# Side-chain swaps in a minibinder against HsaB

The surface covered by the binder consisted of a short helix, neighbouring strands and loops bearing charged side chains. It belonged to HsaB, the reductase subunit of a flavin-dependent monooxygenase from Mycobacteriales.

Target sequence: MTNAFSTHVLRDAYGRHPAGVVFVGAFVDGEPCGLTASSFVPVSLEPALVSFCVQKTSKTWPKLASSRSLGISVLSEGHKNAIRTLSAKSGNRFADVTVTTSDQGAVFVNSCGLWLEGEIDQIVDAGDHVIVVVRLTSVTVHDEEASPVIFYRSACRVLAADIDSAG

Starting binder, 75 residues: NKKKKKKKEKLLRKLKKVMEKYGVDEEIIEMLLKELKKNADTAEQMIRYIKNMGKFYGFDPKVVAELIKVIEENQ

A model of the two together, with the target as the first chain:
Amino acid sequence: MTNAFSTHVLRDAYGRHPAGVVFVGAFVDGEPCGLTASSFVPVSLEPALVSFCVQKTSKTWPKLASSRSLGISVLSEGHKNAIRTLSAKSGNRFADVTVTTSDQGAVFVNSCGLWLEGEIDQIVDAGDHVIVVVRLTSVTVHDEEASPVIFYRSACRVLAADIDSAG
Amino acid sequence: NKKKKKKKEKLLRKLKKVMEKYGVDEEIIEMLLKELKKNADTAEQMIRYIKNMGKFYGFDPKVVAELIKVIEENQ
């Protein structure tokens, strides 16, 4: 049986699941390199594992996977307009953001509430993607940074204020 | 130096032959060799990359094992 769903139907359906957006980056061949993903999932507390998905056709992943250490940045609402540039393959990928590189070669996007650093633990075959499981080596929480950007119905959104109780 | 560069080039040719023997797609072979040439200088780095990319592209474990053996034998 071939796939009974059109790609458009699945993308629309999947877009109804709200998700954060992460940037996964490393310093490779003398420059920052990375990809964005809306498939980030925390996996395990002990050992500390997180995951994200990568298309098997990715031209960026083979480059990124050459680094031992990967940086994962949870993008903030201030990055809403920068995500298209970060997702492009052009040499201007970092034109709208600034980055920090760790001693181990991980690349992070600045002005994020959360940075995670880690090493590939496992790569799991999953149809037209793989799931990359990363074992964390460092966690940095930036309490003062803006709220995350949310990917929902094919657009980047921001969180609303909390609903007050009746006062 | 010239000796290390020449030794690495010979290693890359051996890795290419193994991948061709097992019918790995030529575009994948070219990309893997490019990244090994540019971004992997030690046997440890090469082996890590081959293990990860073998899983990414779904290589048979025996293909990955043979590639690792070639790297280890050419240290």

Nothing was measured here: structures and outcomes alike were computed predictions. Every swap was made in the binder, and each variant was built from and compared with the best design so far, called the reference.

## p.Met53Ser + p.Phe56Leu

On binder helix 3, Met53 lay against target Trp61 and Pro62, and Phe56 against target Val54, Lys56, Trp61 and Val130. Relative to the starting design, the pair greatly lowered predicted affinity. No reliable binding pose emerged, perhaps because the smaller side chains left target Trp61 poorly covered.

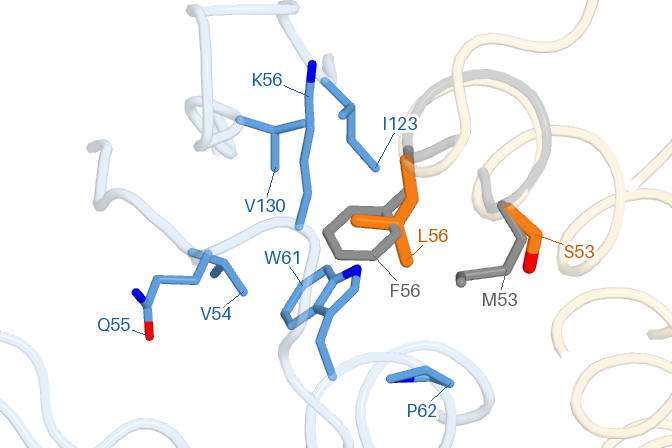
Swaps p.Met53Ser + p.Phe56Leu laid onto the earlier pose, with old side chains gray, new ones orange and target residues, including Trp61 and Pro62, blue. These views use one predicted model apiece and draw its polar contacts as dashes; some don't hold up in repeat predictions, and the text doesn't count them.

## p.Gln45Arg + p.Arg48Ile + p.Lys55Val

On the same helix, Gln45 had no steady partner, Arg48 lay against target Arg68, and Lys55 touched target Ile123. Following these swaps, predicted binding was enhanced, and the variant became the reference.

Binder Arg45 hydrogen-bonded to the backbone of target Ser66 and met target Arg68 despite their like charges. Binder Ile48 made no lasting contact, while Val55 touched target Ile123 and Asp125. The hydrogen bond or valine's nonpolar surface may have helped, but neither was tested alone.

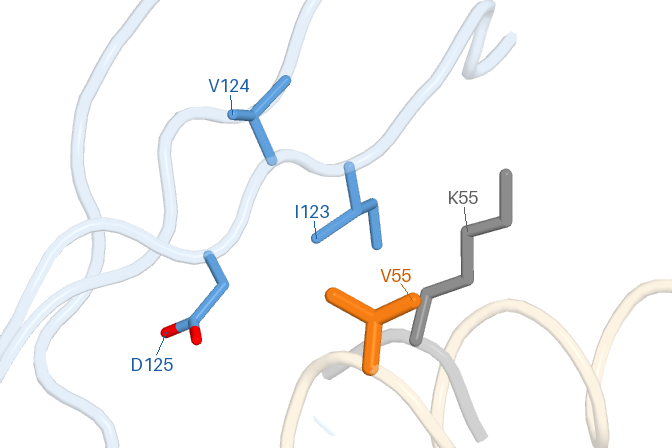
Swap p.Lys55Val beside target Ile123, Val124 and Asp125.

## p.Asn39Gln + p.Arg45Glu + p.Val55Phe

Binder Asn39, on helix 2, hydrogen-bonded to target Asp29; Arg45 engaged target Ser66 and Arg68, and Val55 target Ile123 and Asp125. The prediction classed this variant as strongly affinity-reducing. It could not be placed with confidence; disrupted hydrogen bonds or crowding by phenylalanine were possible causes.

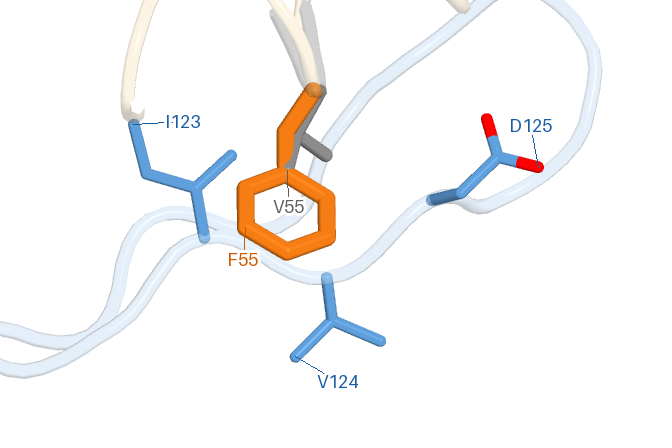
Swap p.Val55Phe near target Ile123 and Asp125.

## p.Lys34Glu + p.Tyr49Val

Binder Lys34 grazed target Asp29, while Tyr49 rested on target Ala65 and Ser66 and hydrogen-bonded to the target's Pro62 backbone. In modelled binding, the variant was far inferior to the reference. Its pose was uncertain, plausibly because valine could not span the ring's footprint on the target helix.

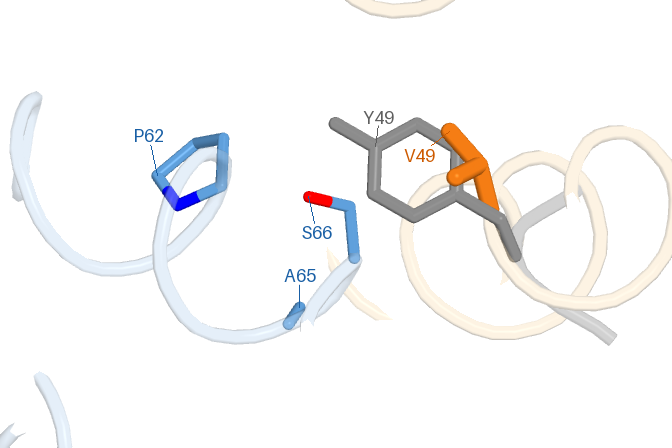
Swap p.Tyr49Val with target Pro62, Ala65 and Ser66.

## p.Lys38Asn

Lys38, on binder helix 2, only brushed target Asp29. Against the reference, this swap raised predicted affinity and was carried forward. Asparagine touched the same residue just as lightly, so local contacts did not explain the gain. A new salt bridge between binder Asp41 and target Arg68 suggested an indirect effect.

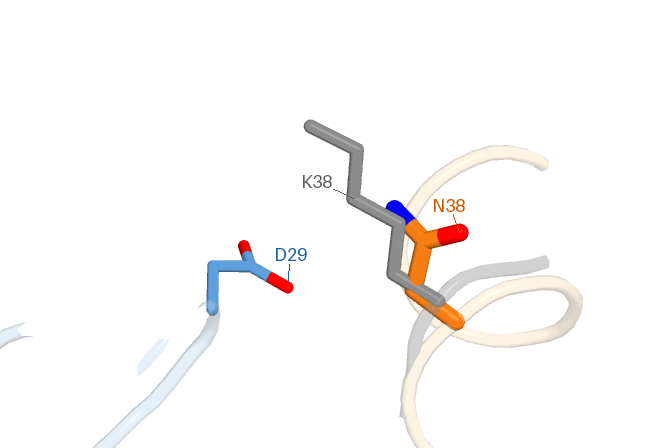
Swap p.Lys38Asn beside target Asp29.

## p.Glu35Val + p.Asp41Ser + p.Phe56Asn

Binder Glu35 touched target Lys63 and hydrogen-bonded to target Ser66, Asp41 paired with target Arg68, and Phe56 covered the patch around target Trp61. After the swaps, computed binding was sharply reduced. Valine and asparagine made only glancing contacts, and serine none that persisted. Losing either the aromatic packing or the polar bonds could have contributed.

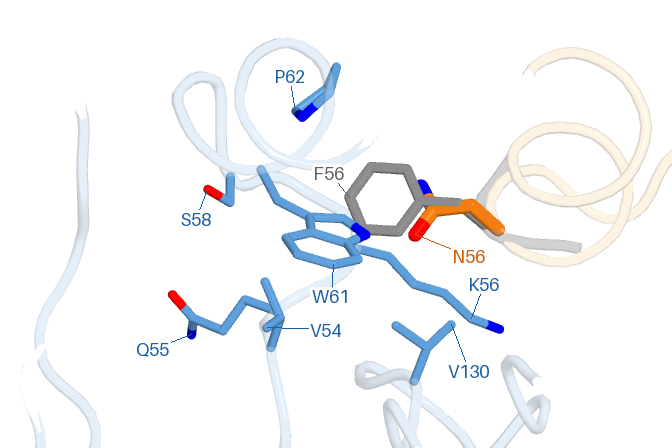
Swap p.Phe56Asn among target Lys56, Trp61 and Val130.

## p.Met31Leu + p.Glu35Ala + p.Arg45Lys

Binder Met31 touched target Pro62, Glu35 met target Lys63 and Ser66, and Arg45 bonded to the target backbone at Ser66 and Ser67. The combination was predicted to be affinity-reducing. Leucine and lysine lacked steady contacts, and alanine scarcely reached the target. Lysine kept the charge, so arginine's branched, hydrogen-bonding tip may have been what mattered there.

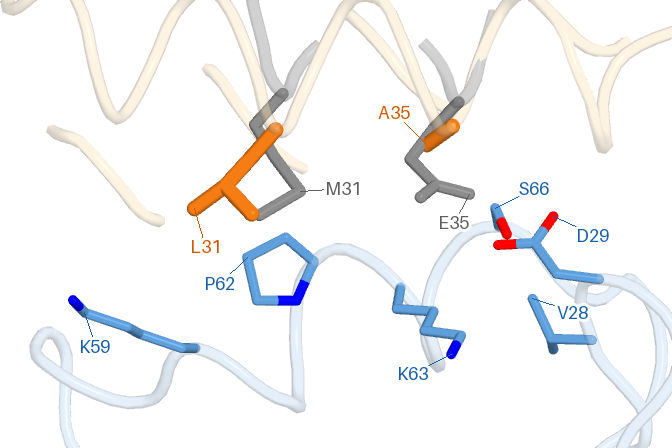
Swaps p.Met31Leu + p.Glu35Ala near target Pro62, Lys63 and Ser66.

## p.Glu35Ile + p.Val55Leu + p.Phe56Met

Binder Glu35 contacted target Lys63 and Ser66, Val55 target Ile123 and Asp125, and Phe56 the target's Trp61 patch. The swaps made the binder far inferior to the reference in expected affinity. Isoleucine touched target Ser66, leucine traded target Ile123 for Val130, and methionine kept most of the ring's partners. Reaching similar neighbours was apparently no substitute for matching their shape.

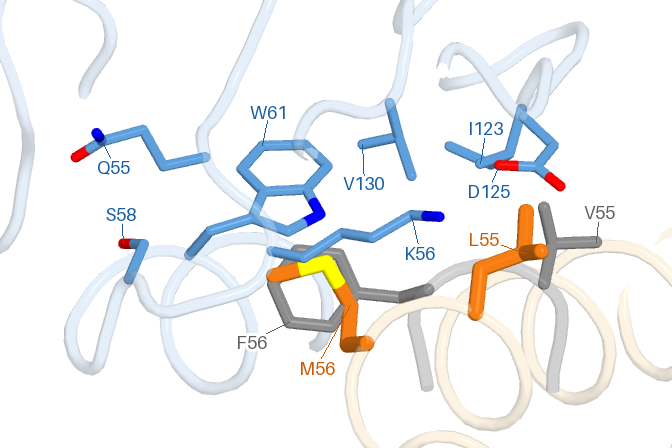
Swaps p.Val55Leu + p.Phe56Met with target Trp61, Ile123, Asp125 and Val130.

## p.Glu35Leu + p.Ala40Leu

Binder Glu35 bonded to target Ser66 but sat near the like-charged target Asp29; Ala40, in a binder loop, had no steady partner. With the reference as baseline, the pair raised predicted affinity, and both swaps were kept.

Binder Leu35 settled against target Pro62, Lys63 and Ser66, and Leu40 against target Ser66, although the binder's Asp41 salt bridge disappeared. Wider nonpolar coverage and less charge repulsion probably outweighed that loss. Each leucine's share remained unknown.

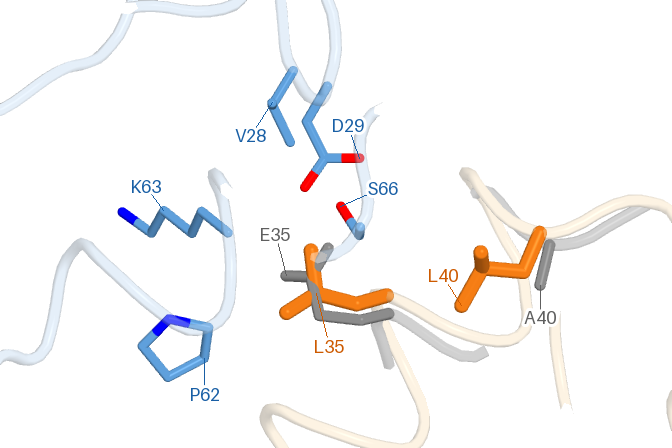
Swaps p.Glu35Leu + p.Ala40Leu beside target Asp29, Pro62, Lys63 and Ser66.

## p.Tyr49Phe

Binder Tyr49 lay on the target helix, hydrogen-bonded to its backbone at Pro62. Following the swap, predicted binding was essentially unaltered, and the reference stayed. Phenylalanine lost the bond but still covered target Ala65 and Ser66, suggesting that the ring mattered more than the hydroxyl.

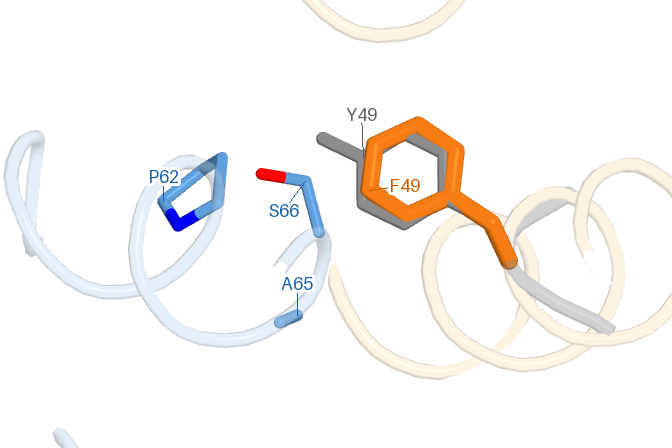
Swap p.Tyr49Phe beside target Pro62, Ala65 and Ser66.

## p.Glu27Met + p.Lys34Glu + p.Arg45Lys

Binder Glu27 had no stable contact, Lys34 skimmed target Asp29, and Arg45 engaged target Ser66 and Arg68. The computed classification was affinity-reducing. None of the new side chains held a contact. Arginine's lost backbone bond was a likely cause, though added negative charge near target Asp29 could also have hurt.

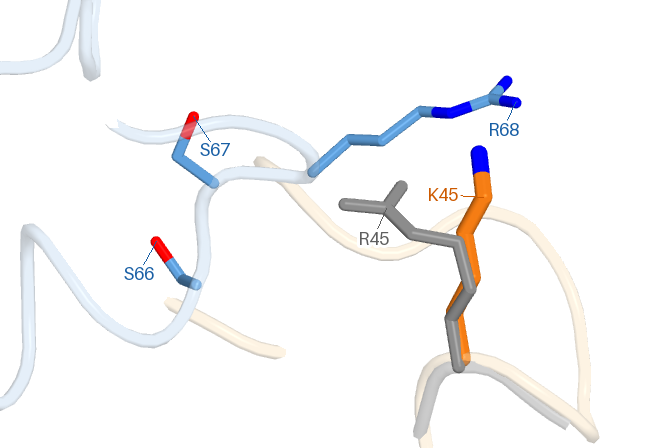
Swap p.Arg45Lys near target Ser66, Ser67 and Arg68.

## p.Lys34Tyr + p.Phe56Ile

Binder Lys34 hardly reached target Asp29, whereas Phe56 contacted target Gln55, Lys56, Trp61, Pro62 and Val130. For predicted binding, the variant fell far below the reference. Tyrosine leaned on target Asp29, but isoleucine retained only target Trp61 and Val130. Hydrophobicity without a broad, flat ring was probably insufficient.

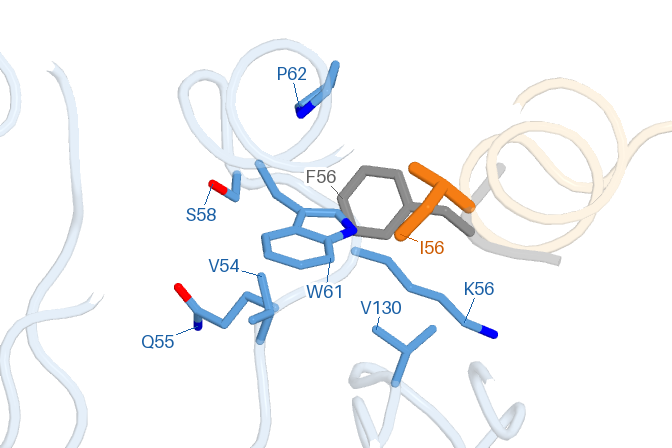
Swap p.Phe56Ile among target Lys56, Trp61, Pro62 and Val130.

## p.Met31Leu + p.Tyr49Phe + p.Val63Leu

Binder Met31 touched target Pro62, and Tyr49 target Pro62, Ala65 and Ser66; Val63, on binder helix 4, had no steady partner. Predicted affinity stayed near baseline, and the swaps were not adopted. Binder Leu31 and Phe49 preserved the packing and Leu63 added none, which likely explained the tolerance.

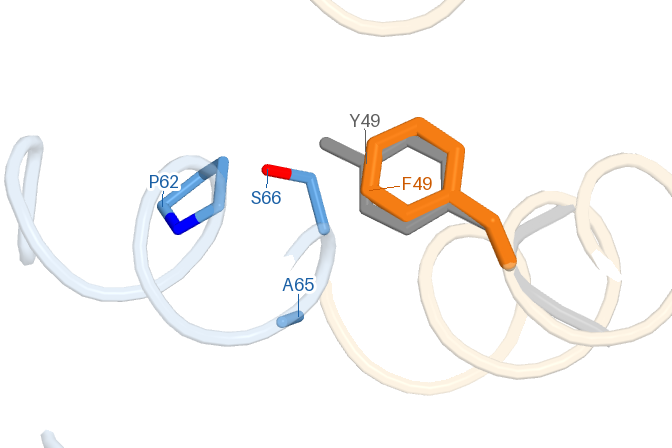
Swap p.Tyr49Phe with target Pro62, Ala65 and Ser66.

## p.Asp41Gly + p.Phe56Leu + p.Tyr57Ala

Binder Asp41 now only grazed target Arg68, Phe56 covered the target's Trp61 patch, and Tyr57 touched target Pro62. After these swaps, modelled binding was greatly reduced. No dependable pose remained, plausibly because two adjacent rings had been removed together.

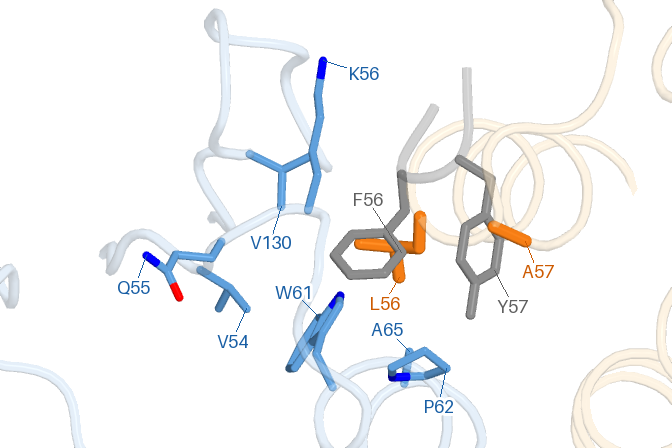
Swaps p.Phe56Leu + p.Tyr57Ala near target Trp61, Pro62 and Val130.

## p.Leu35Met + p.Asn39Asp + p.Tyr49Thr

Binder Leu35 and Tyr49 rested on the target helix, and Asn39 bonded to target Asp29. The prediction was strongly affinity-reducing. Methionine kept target Pro62 and Ser66, but aspartate and threonine held no contacts. Loss of the ring and repulsion from target Asp29 were both credible reasons.

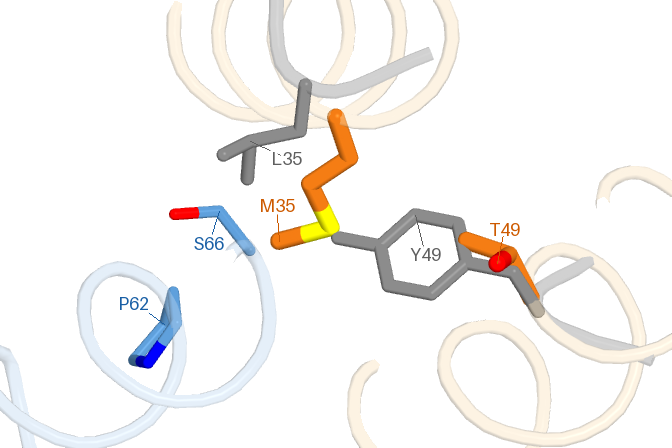
Swaps p.Leu35Met + p.Tyr49Thr near target Pro62 and Ser66, with the old binder laid onto the new pose.

## p.Leu35Met + p.Asn39Tyr + p.Tyr57Phe

Binder Leu35 and Tyr57 both touched target Pro62, while Asn39 bonded to target Asp29. In expected binding, this variant was inferior to the reference. Tyrosine kept the bond and added packing against target Val28 and Asp29; phenylalanine retained target Pro62, but methionine lost it. These mixed changes gave no clear explanation.

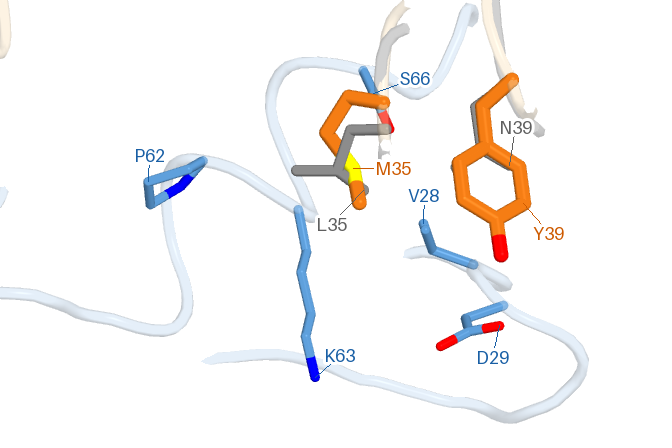
Swaps p.Leu35Met + p.Asn39Tyr beside target Val28, Asp29, Pro62 and Ser66.

## p.Asn52Thr

Asn52, on binder helix 3, lay against target Ile123. Compared with the reference, the swap lowered predicted affinity. Threonine touched the same residue, so the contacts did not account for the loss; its branching near the backbone may have suited the helix poorly.

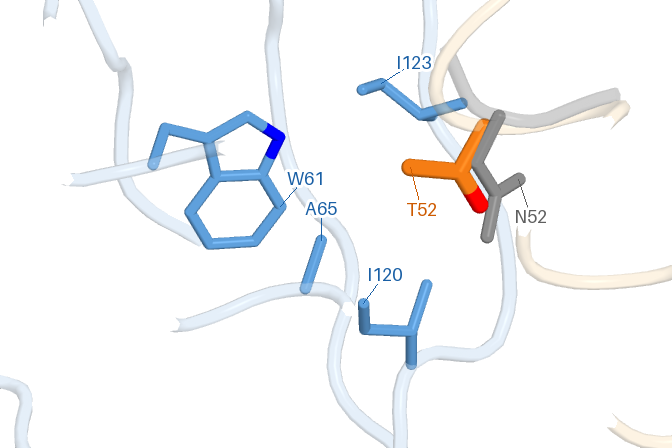
Swap p.Asn52Thr among target Trp61, Ala65, Ile120 and Ile123.

## The resulting design

The best design carried p.Glu35Leu + p.Lys38Asn + p.Ala40Leu + p.Gln45Arg + p.Arg48Ile + p.Lys55Val. It was predicted to bind far better than the start, with a confidently modelled interface.

Final sequence: NKKKKKKKEKLLRKLKKVMEKYGVDEEIIEMLLKLLKNNLDTAERMIIYIKNMGVFYGFDPKVVAELIKVIEENQ

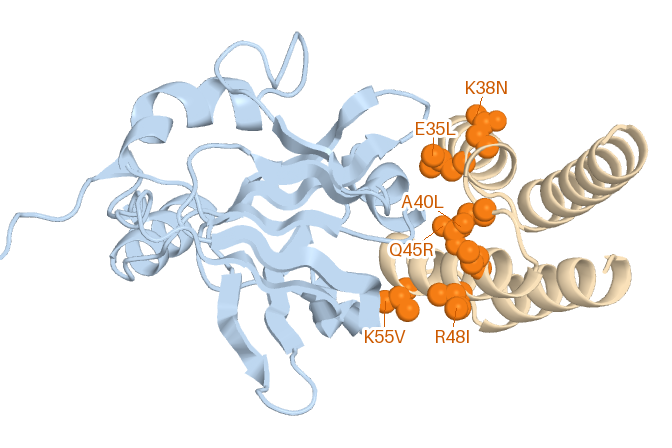
The final complex, with the target pale blue, the binder pale orange and side chains that differ from the start as orange spheres.

## What the predictions favored

On binder helix 3, the predictions favored Phe56 against the target's Trp61 patch and a ring at 49, tyrosine or phenylalanine, over target Ala65 and Ser66. Every variant lacking either ring fared far worse, though each also carried other swaps. Binder Met53 and Tyr57 covered target Pro62, Asn52 and Val55 met target Ile123, and Arg45 bonded to the target's Ser66 backbone.

On binder helix 2 and the following loop, they favored leucines at 35 and 40 against the target helix, methionine or leucine at 31, and neutral asparagines at 38 and 39 near target Asp29.

The predictions argued against threonine at binder position 52 and, on the less direct evidence of combined swaps, against removing the rings at 49 and 56, replacing Arg45 even with lysine, or placing acidic side chains near target Asp29.